# Designing a minibinder for fungal Sm protein F

A tryptophan sits midway along an exposed strand of fungal Sm protein F, where a binder can lay a strand of its own and pair backbone to backbone. The binder here is an 89-residue miniprotein. All structures and binding outcomes below are computed predictions, not measurements.

Target sequence: MSFAPLNPRPMLQDLVSRTVLVRLKWGEVEYKGTLVSVDSYMNLQLSGTEEYIADKPTGSLGQVLIRCNNVLWVRGADEGKDADAAMTG

Starting binder: SPDFDEQEFIISLEAYYRLVSRLLARGYEVIDEILVLEGIEGRPTFIYIFRNDDGDVVVLVAYKPKDDPDRVRVIAYDTPGLDLEPFIQ

In silico complex, binder last:
Amino acid sequence: MSFAPLNPRPMLQDLVSRTVLVRLKWGEVEYKGTLVSVDSYMNLQLSGTEEYIADKPTGSLGQVLIRCNNVLWVRGADEGKDADAAMTG
Amino acid sequence: SPDFDEQEFIISLEAYYRLVSRLLARGYEVIDEILVLEGIEGRPTFIYIFRNDDGDVVVLVAYKPKDDPDRVRVIAYDTPGLDLEPFIQ
């Protein structure tokens, strides 16, 4: 069992089938959805995708393909975790 | 931040996984993971948030430096003031 991998592809593969939040490099755009696949170029396919711009929901999308070059960061976003306590201590 | 102690290590990949393994042995579990594709020094940067049953938090920010790809730079933040040096021994 591999915990906390330091290679992008294994880390992203661990997120497949989970809800993720993807932040783009520009536009203050975030996509939240189920990570369906990660291809050999690390492009991301999301399903059930919700779009946020400047932290405001702007629409529901279905399937979204996000090119790796546009991605700033990817985060696990499972419902039910208490992220506030984790970040502030 | 007044609520966090910061520690920095430049260590082997093996020592990084010892650090992770020893956190897990202390009852910490990964509750959040973030990949920043072009993070510190332009390197893929991994943020792993660990929490134990007492609510103590350790955040590891890790990446492989450009100049020494066999090493891992880890910046650790923790709320309990845990000395992590023994964990990498």
């Amino acid at each position: 069992m591999s915990f906390a991998p330091l290679n992008p592809r294994p880390m992203l593969q661990d997120l497949v089938s989970r809800t993720v939040l993807v932040r783009l490099k520009w536009g203050e755009v975030e996509y939240k959805g189920t990570l369906v696949s990660v291809d050999s170029y690390m492009n991301l396919q999301l399903s059930g995708t919700e779009e946020y711009i400047a932290d405001k929901p702007t629409g529901s999308l279905g399937q979204v393909l996000i090119r790796c070059n546009n991605v700033l960061w990817v985060r696990g976003a499972d419902e039910g975790k208490d992220a506030d306590a984790a970040m502030t201590g | 931040s007044p609520d966090f102690d910061e520690q920095e290590f430049i260590i082997s990949l093996e020592a990084y996984y010892r650090l992770v393994s020893r956190l897990l042995a202390r009852g910490y579990e990964v509750i959040d993971e973030i990949l920043v594709l072009e993070g510190i020094e332009g390197r893929p940067t991994f943020i792993y948030i660990f929490r134990n049953d007492d609510g103590d938090v350790v955040v590891l920010v890790a990446y492989k430096p450009k100049d020494d790809p066999d090493r891992v730079r880890v910046i650790a933040y923790d709320t309990p003031g845990l000395d992590l040096e023994p964990f990498i021994q």

At the start, the binder's second strand runs beside target W73, V74, R75 and G76, while its first helix and third strand meet the target's N-terminal segment. Each mutant is built on the running best and compared with it.

## 1. What does T79S do?

Predicted binding is about the same, and the starting design remains the running best. Neither threonine nor serine makes steady contact with the target from this binder loop, so the lost methyl group probably has no interface role.

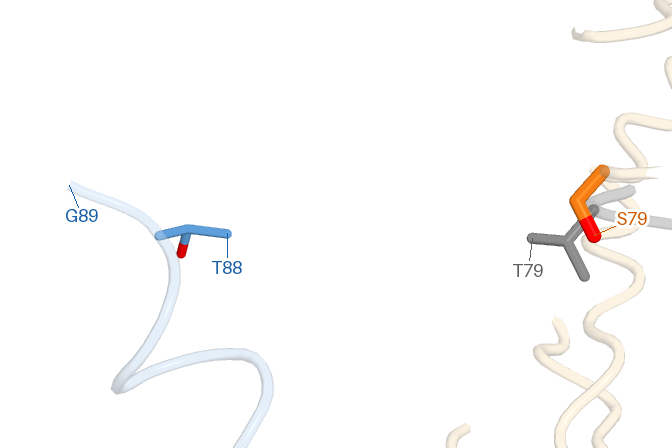
T79S with target T88 and G89, showing the old side chain in gray, the new in orange and target residues in blue. Here and below, any dashes link polar atoms that lie close in one sampled model; the text follows the consensus of the predictions, so the two can differ.

## 2. How does F46E fare?

It scores far below the running best and is dropped. F46, on the binder's third strand, rests against target L6, N7, P8 and M11. With glutamate there, no reliable binding arrangement emerges, probably because burying a charge in this largely nonpolar patch is costly.

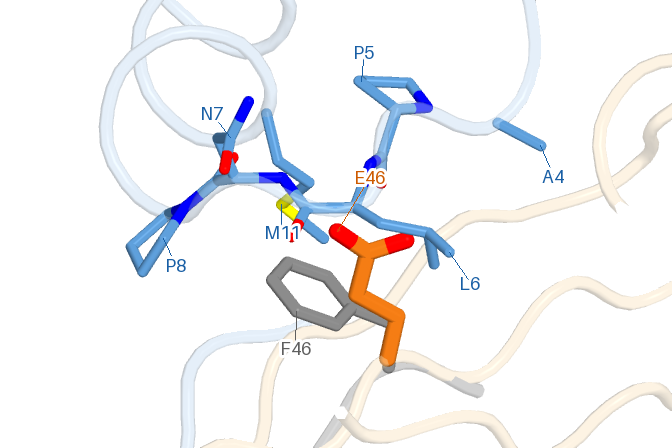
F46E laid onto the earlier pose, with target L6, N7, P8 and M11.

## 3. What about F46E/Y48E?

This mutant is a far poorer predicted binder and is discarded. Binder Y48, on the same strand, normally lies against target A4 and P5 and hydrogen-bonds to the P5 backbone. The mutant cannot be placed with confidence, but F46E alone does that, so the effect of Y48E is unknown.

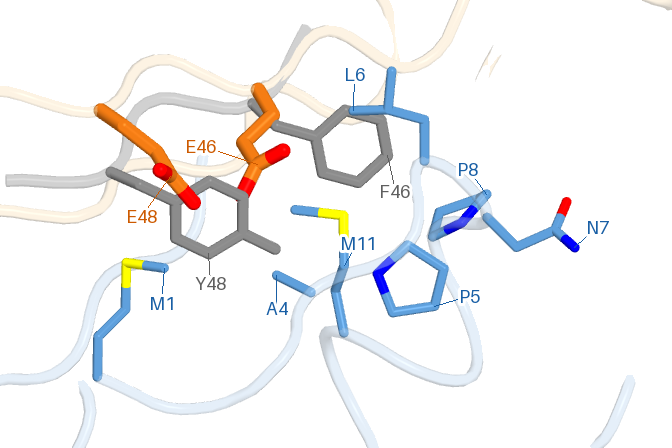
F46E/Y48E with target A4 through P8 and M11.

## 4. Does L24A change anything?

The score hardly moves, and leucine stays. L24, in the binder's first helix, leans on target F3, which alanine only grazes. That hydrophobic contact appears to contribute little.

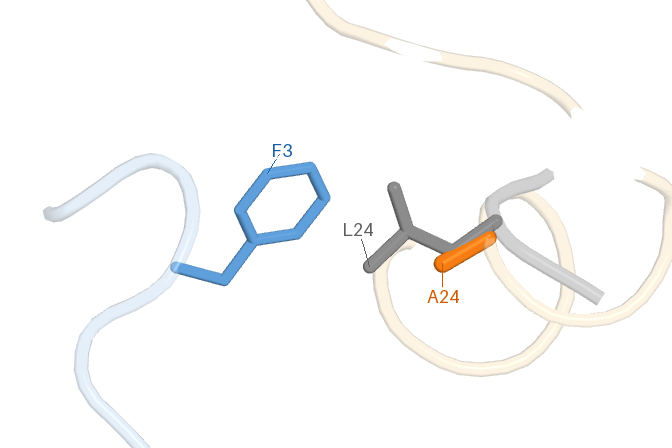
L24A beside target F3.

## 5. What follows from E33L/L37V?

The modelled interface deteriorates, and neither swap is kept. On the binder's second strand, L33 still meets target M11 but loses L15 and the backbone hydrogen bond with G76. In the following loop, V37 retains target V71 and the backbone bond with L72, while binder V36 loses its packing against target W73. A looser strand pairing may be responsible, though either swap could cause it.

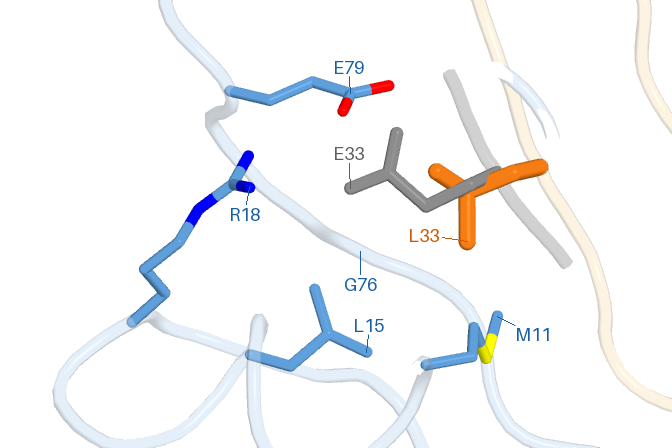
E33L with target M11, L15, R18, G76 and E79.

## 6. How does E29R/L37F compare?

The modelled interface improves, making this the running best. Where the leucine side chain meets only target V71, F37 also reaches L12, M42, C68 and V74, keeping the backbone bond with L72. R29, on the binder's second strand, merely brushes target D84.

Elsewhere, binder V20 loses target A4, and binder E33 loses target L15 and the G76 bond. A ring filling the hydrophobic pocket is the likelier source of the gain, but the swaps are not tested separately.

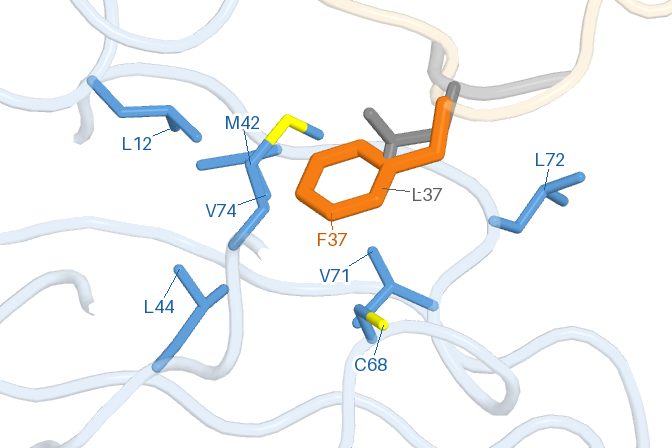
L37F among target L12, M42, C68, V71, L72 and V74.

## 7. What happens with V36A?

The swap is predicted to diminish binding sharply, so valine stays. In the running best, this second-strand residue only skims target L72 and W73, as does alanine. Binder F37 loses target C68, and binder E33 gains a salt bridge with target R18. These small shifts do not explain so large a drop.

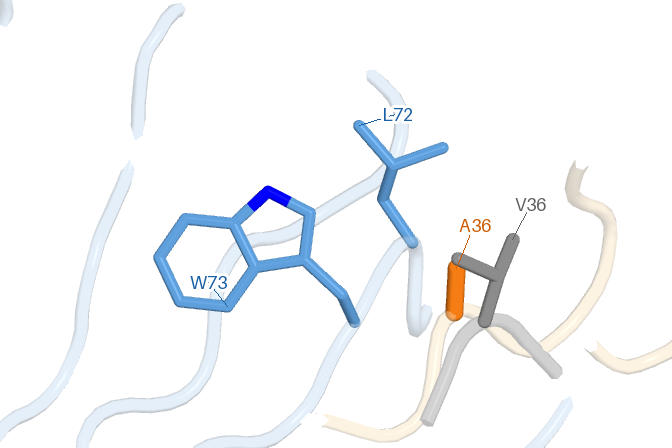
V36A beside target L72 and W73.

## 8. Where does V20S/Y48F land?

It lands below the running best by the score and is set aside. Serine in the binder's first helix keeps valine's contact with target F3. Binder Y48 has no steady contact in the running best, and F48 just grazes target L6, which binder L13 now also meets. The contacts offer no clear cause, and neither swap can be singled out.

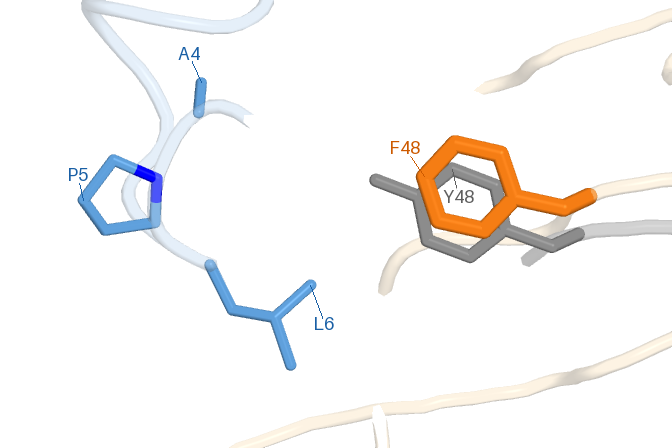
Y48F with target A4, P5 and L6.

## 9. What is the effect of V30Y?

The mutant is far inferior by the score and is dropped. V30, on the binder's second strand, has no lasting target contact, yet tyrosine leaves the binder's placement uncertain. Lost side-chain contacts cannot explain this; the bulky ring may instead disturb the binder's fold or obstruct its approach.

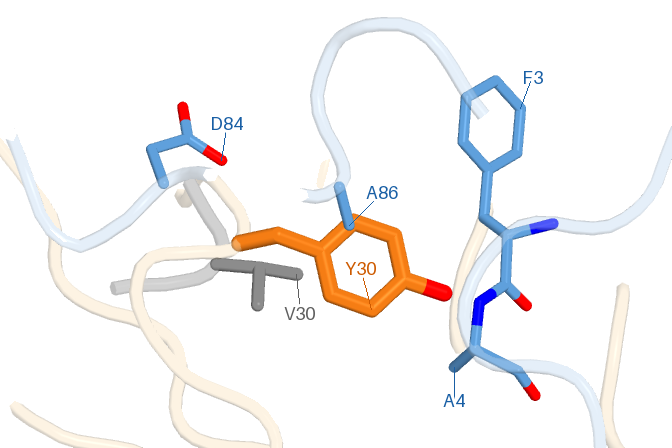
V30Y laid onto the earlier pose, with target F3, A4, D84 and A86.

## 10. How does Y17L/F37L perform?

It is a poorer predicted binder and is not kept. Leucine at binder position 37 retains target V71 and the L72 backbone bond but gives up L12, M42, C68 and V74. In the binder's first helix, Y17 lightly touches target S2 through P5, and L17 only F3. The result fits a pocket that prefers phenylalanine, although Y17L may contribute.

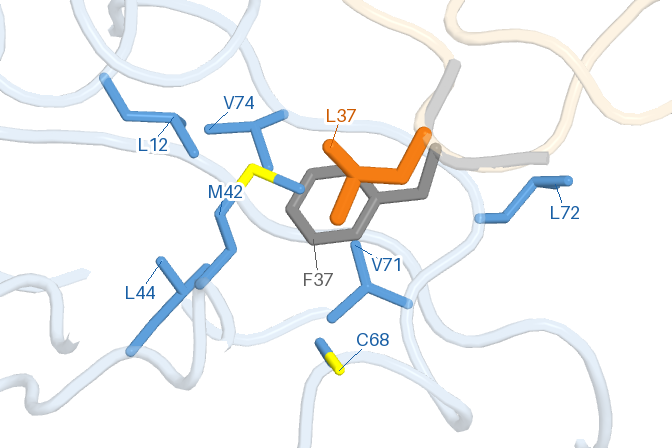
F37L among target L12, M42, C68, V71, L72 and V74.

## 11. Does Y48V make a difference?

It scores about level with the running best, which keeps tyrosine. Valine picks up target F3 and binder L13 gains target L6, while binder E33 loses target M11. In this setting, position 48 seems not to need an aromatic ring.

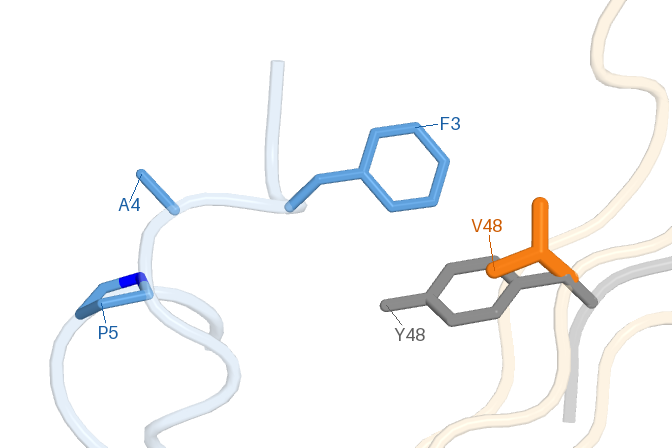
Y48V with target F3, A4 and P5.

## 12. What comes of Y16N/F37S?

Predicted binding falls steeply, and both swaps are discarded. Y16, in the binder's first helix, normally covers target L6, and binder F37 fills the pocket around target M42. With smaller polar residues at both, no dependable complex is modelled. Lost hydrophobic packing is a plausible cause, with each swap's share unknown.

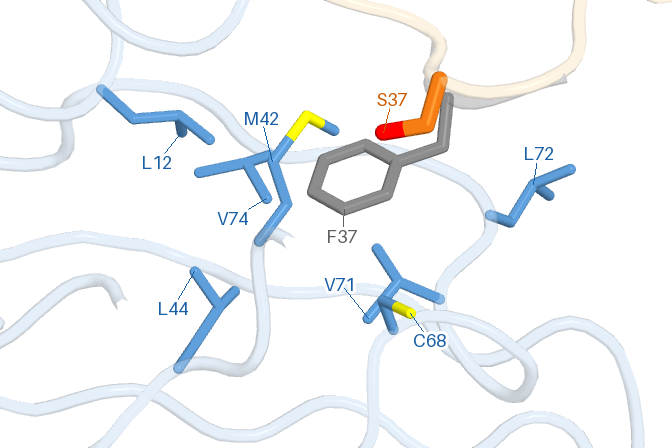
F37S laid onto the earlier pose, with target L12, M42, C68, V71 and V74.

## 13. What does D32A do?

It scores far below the running best, so aspartate stays. D32, on the binder's second strand, forms a salt bridge with target R75. Alanine cannot, and the binder finds no convincing position, suggesting that this charge pair helps anchor the strand.

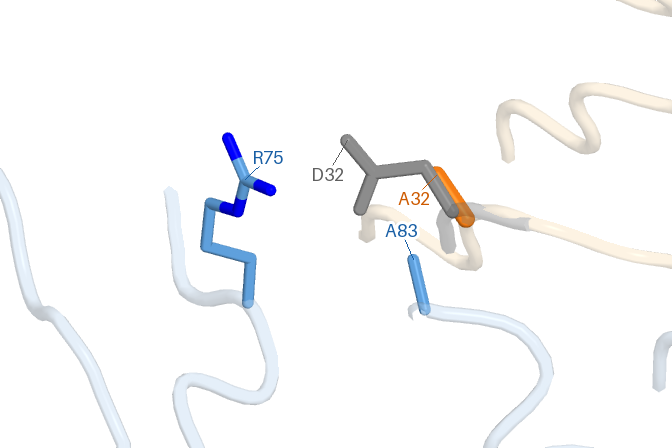
D32A laid onto the earlier pose, with target R75 and A83.

## 14. How does E38L fare?

Predicted binding is essentially unchanged, and glutamate stays. This binder loop residue trades its salt bridge with target K25 for glancing contact with K25 and L72. Binder V20 regains target A4, binder E33 gains target L15 and a salt bridge with R18, and binder F37 loses target L12. The K25 bridge seems dispensable, or else these shifts offset it.

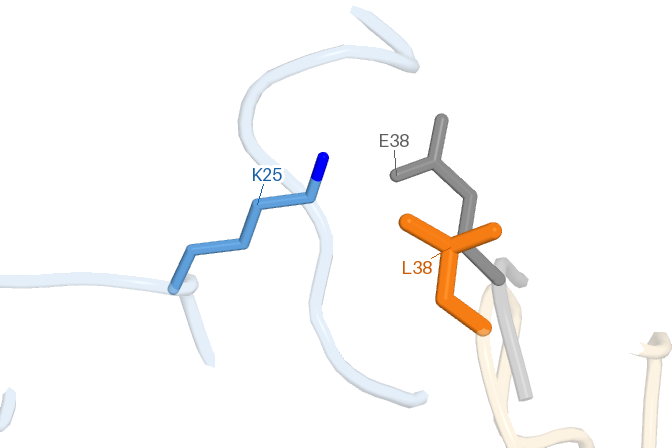
E38L beside target K25.

## 15. What happens with E33R?

The swap is predicted to boost binding and joins the running best. On the binder's second strand, E33 meets only target M11. Arginine lies along target M11, L15 and E79, forms salt bridges with D14 and E79, and makes backbone hydrogen bonds with G76 and E79. Its long nonpolar stem and positive tip apparently suit a hydrophobic patch edged with acids.

Binder V20 and Y48 also regain target A4 and P5, respectively. The gain comes despite binder F37 losing target L12 and binder D32 sitting near the like charge of target E79.

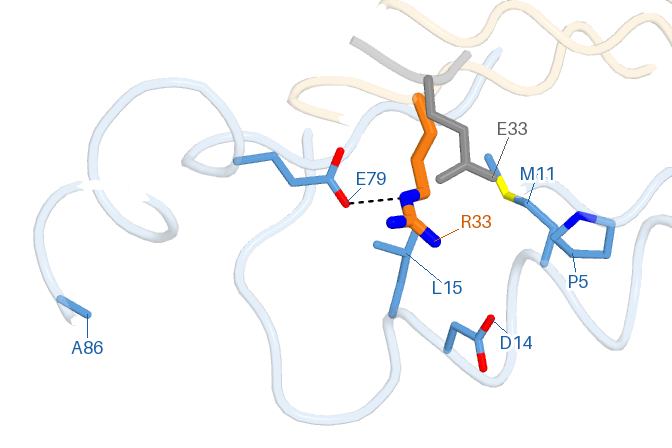
E33R with target M11, D14, L15 and E79.

## 16. How does E38V/F46E compare?

It is far inferior by the score and is dropped. The swaps remove the binder's salt-bridge partner for target K25 and the ring against target L6, N7, P8 and M11, leaving no trustworthy arrangement. F46E is the likelier cause, given its earlier effect alone and the tolerance for E38L.

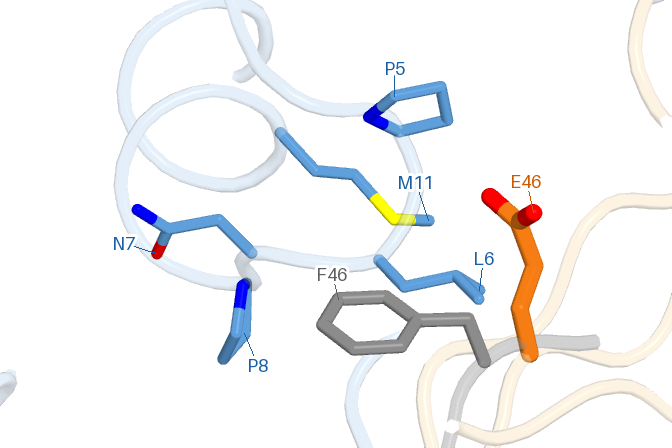
F46E with target P5, L6, N7, P8 and M11.

## Which design comes out ahead?

The overall best carries E29R/E33R/L37F. It scores far above the start, and its interface is predicted with confidence.

Final binder: SPDFDEQEFIISLEAYYRLVSRLLARGYRVIDRILVFEGIEGRPTFIYIFRNDDGDVVVLVAYKPKDDPDRVRVIAYDTPGLDLEPFIQ

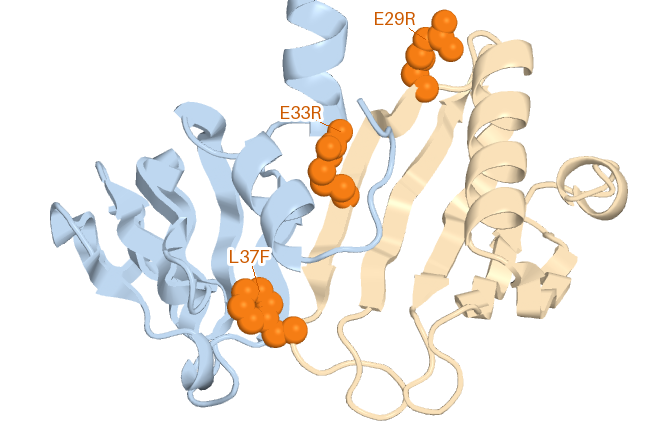
The final complex, with the target pale blue, the binder pale orange and the side chains changed by E29R/E33R/L37F as orange spheres.

## What does this target want from a binder?

The predictions favor a binder strand that pairs with the target backbone at L72, V74 and G76. Along it, they favor aspartate at 32 facing target R75, arginine at 33 reaching target D14 and E79, and probably a large aromatic at 37 for the pocket of target M42, C68, V71 and V74. Nonpolar binder I34 and L35 line this pairing but are never varied. Against the target's N-terminal segment, the predictions favor a hydrophobic ring at binder 46, with binder Y16 covering target L6.

They disfavor glutamate at binder 46, alanine at 32, and small polar residues at 16 and 37 together. The binder's valines at 30 and 36 are best kept despite their scant contact, whereas positions 24, 38, 48 and 79 each tolerate the swap tried there alone.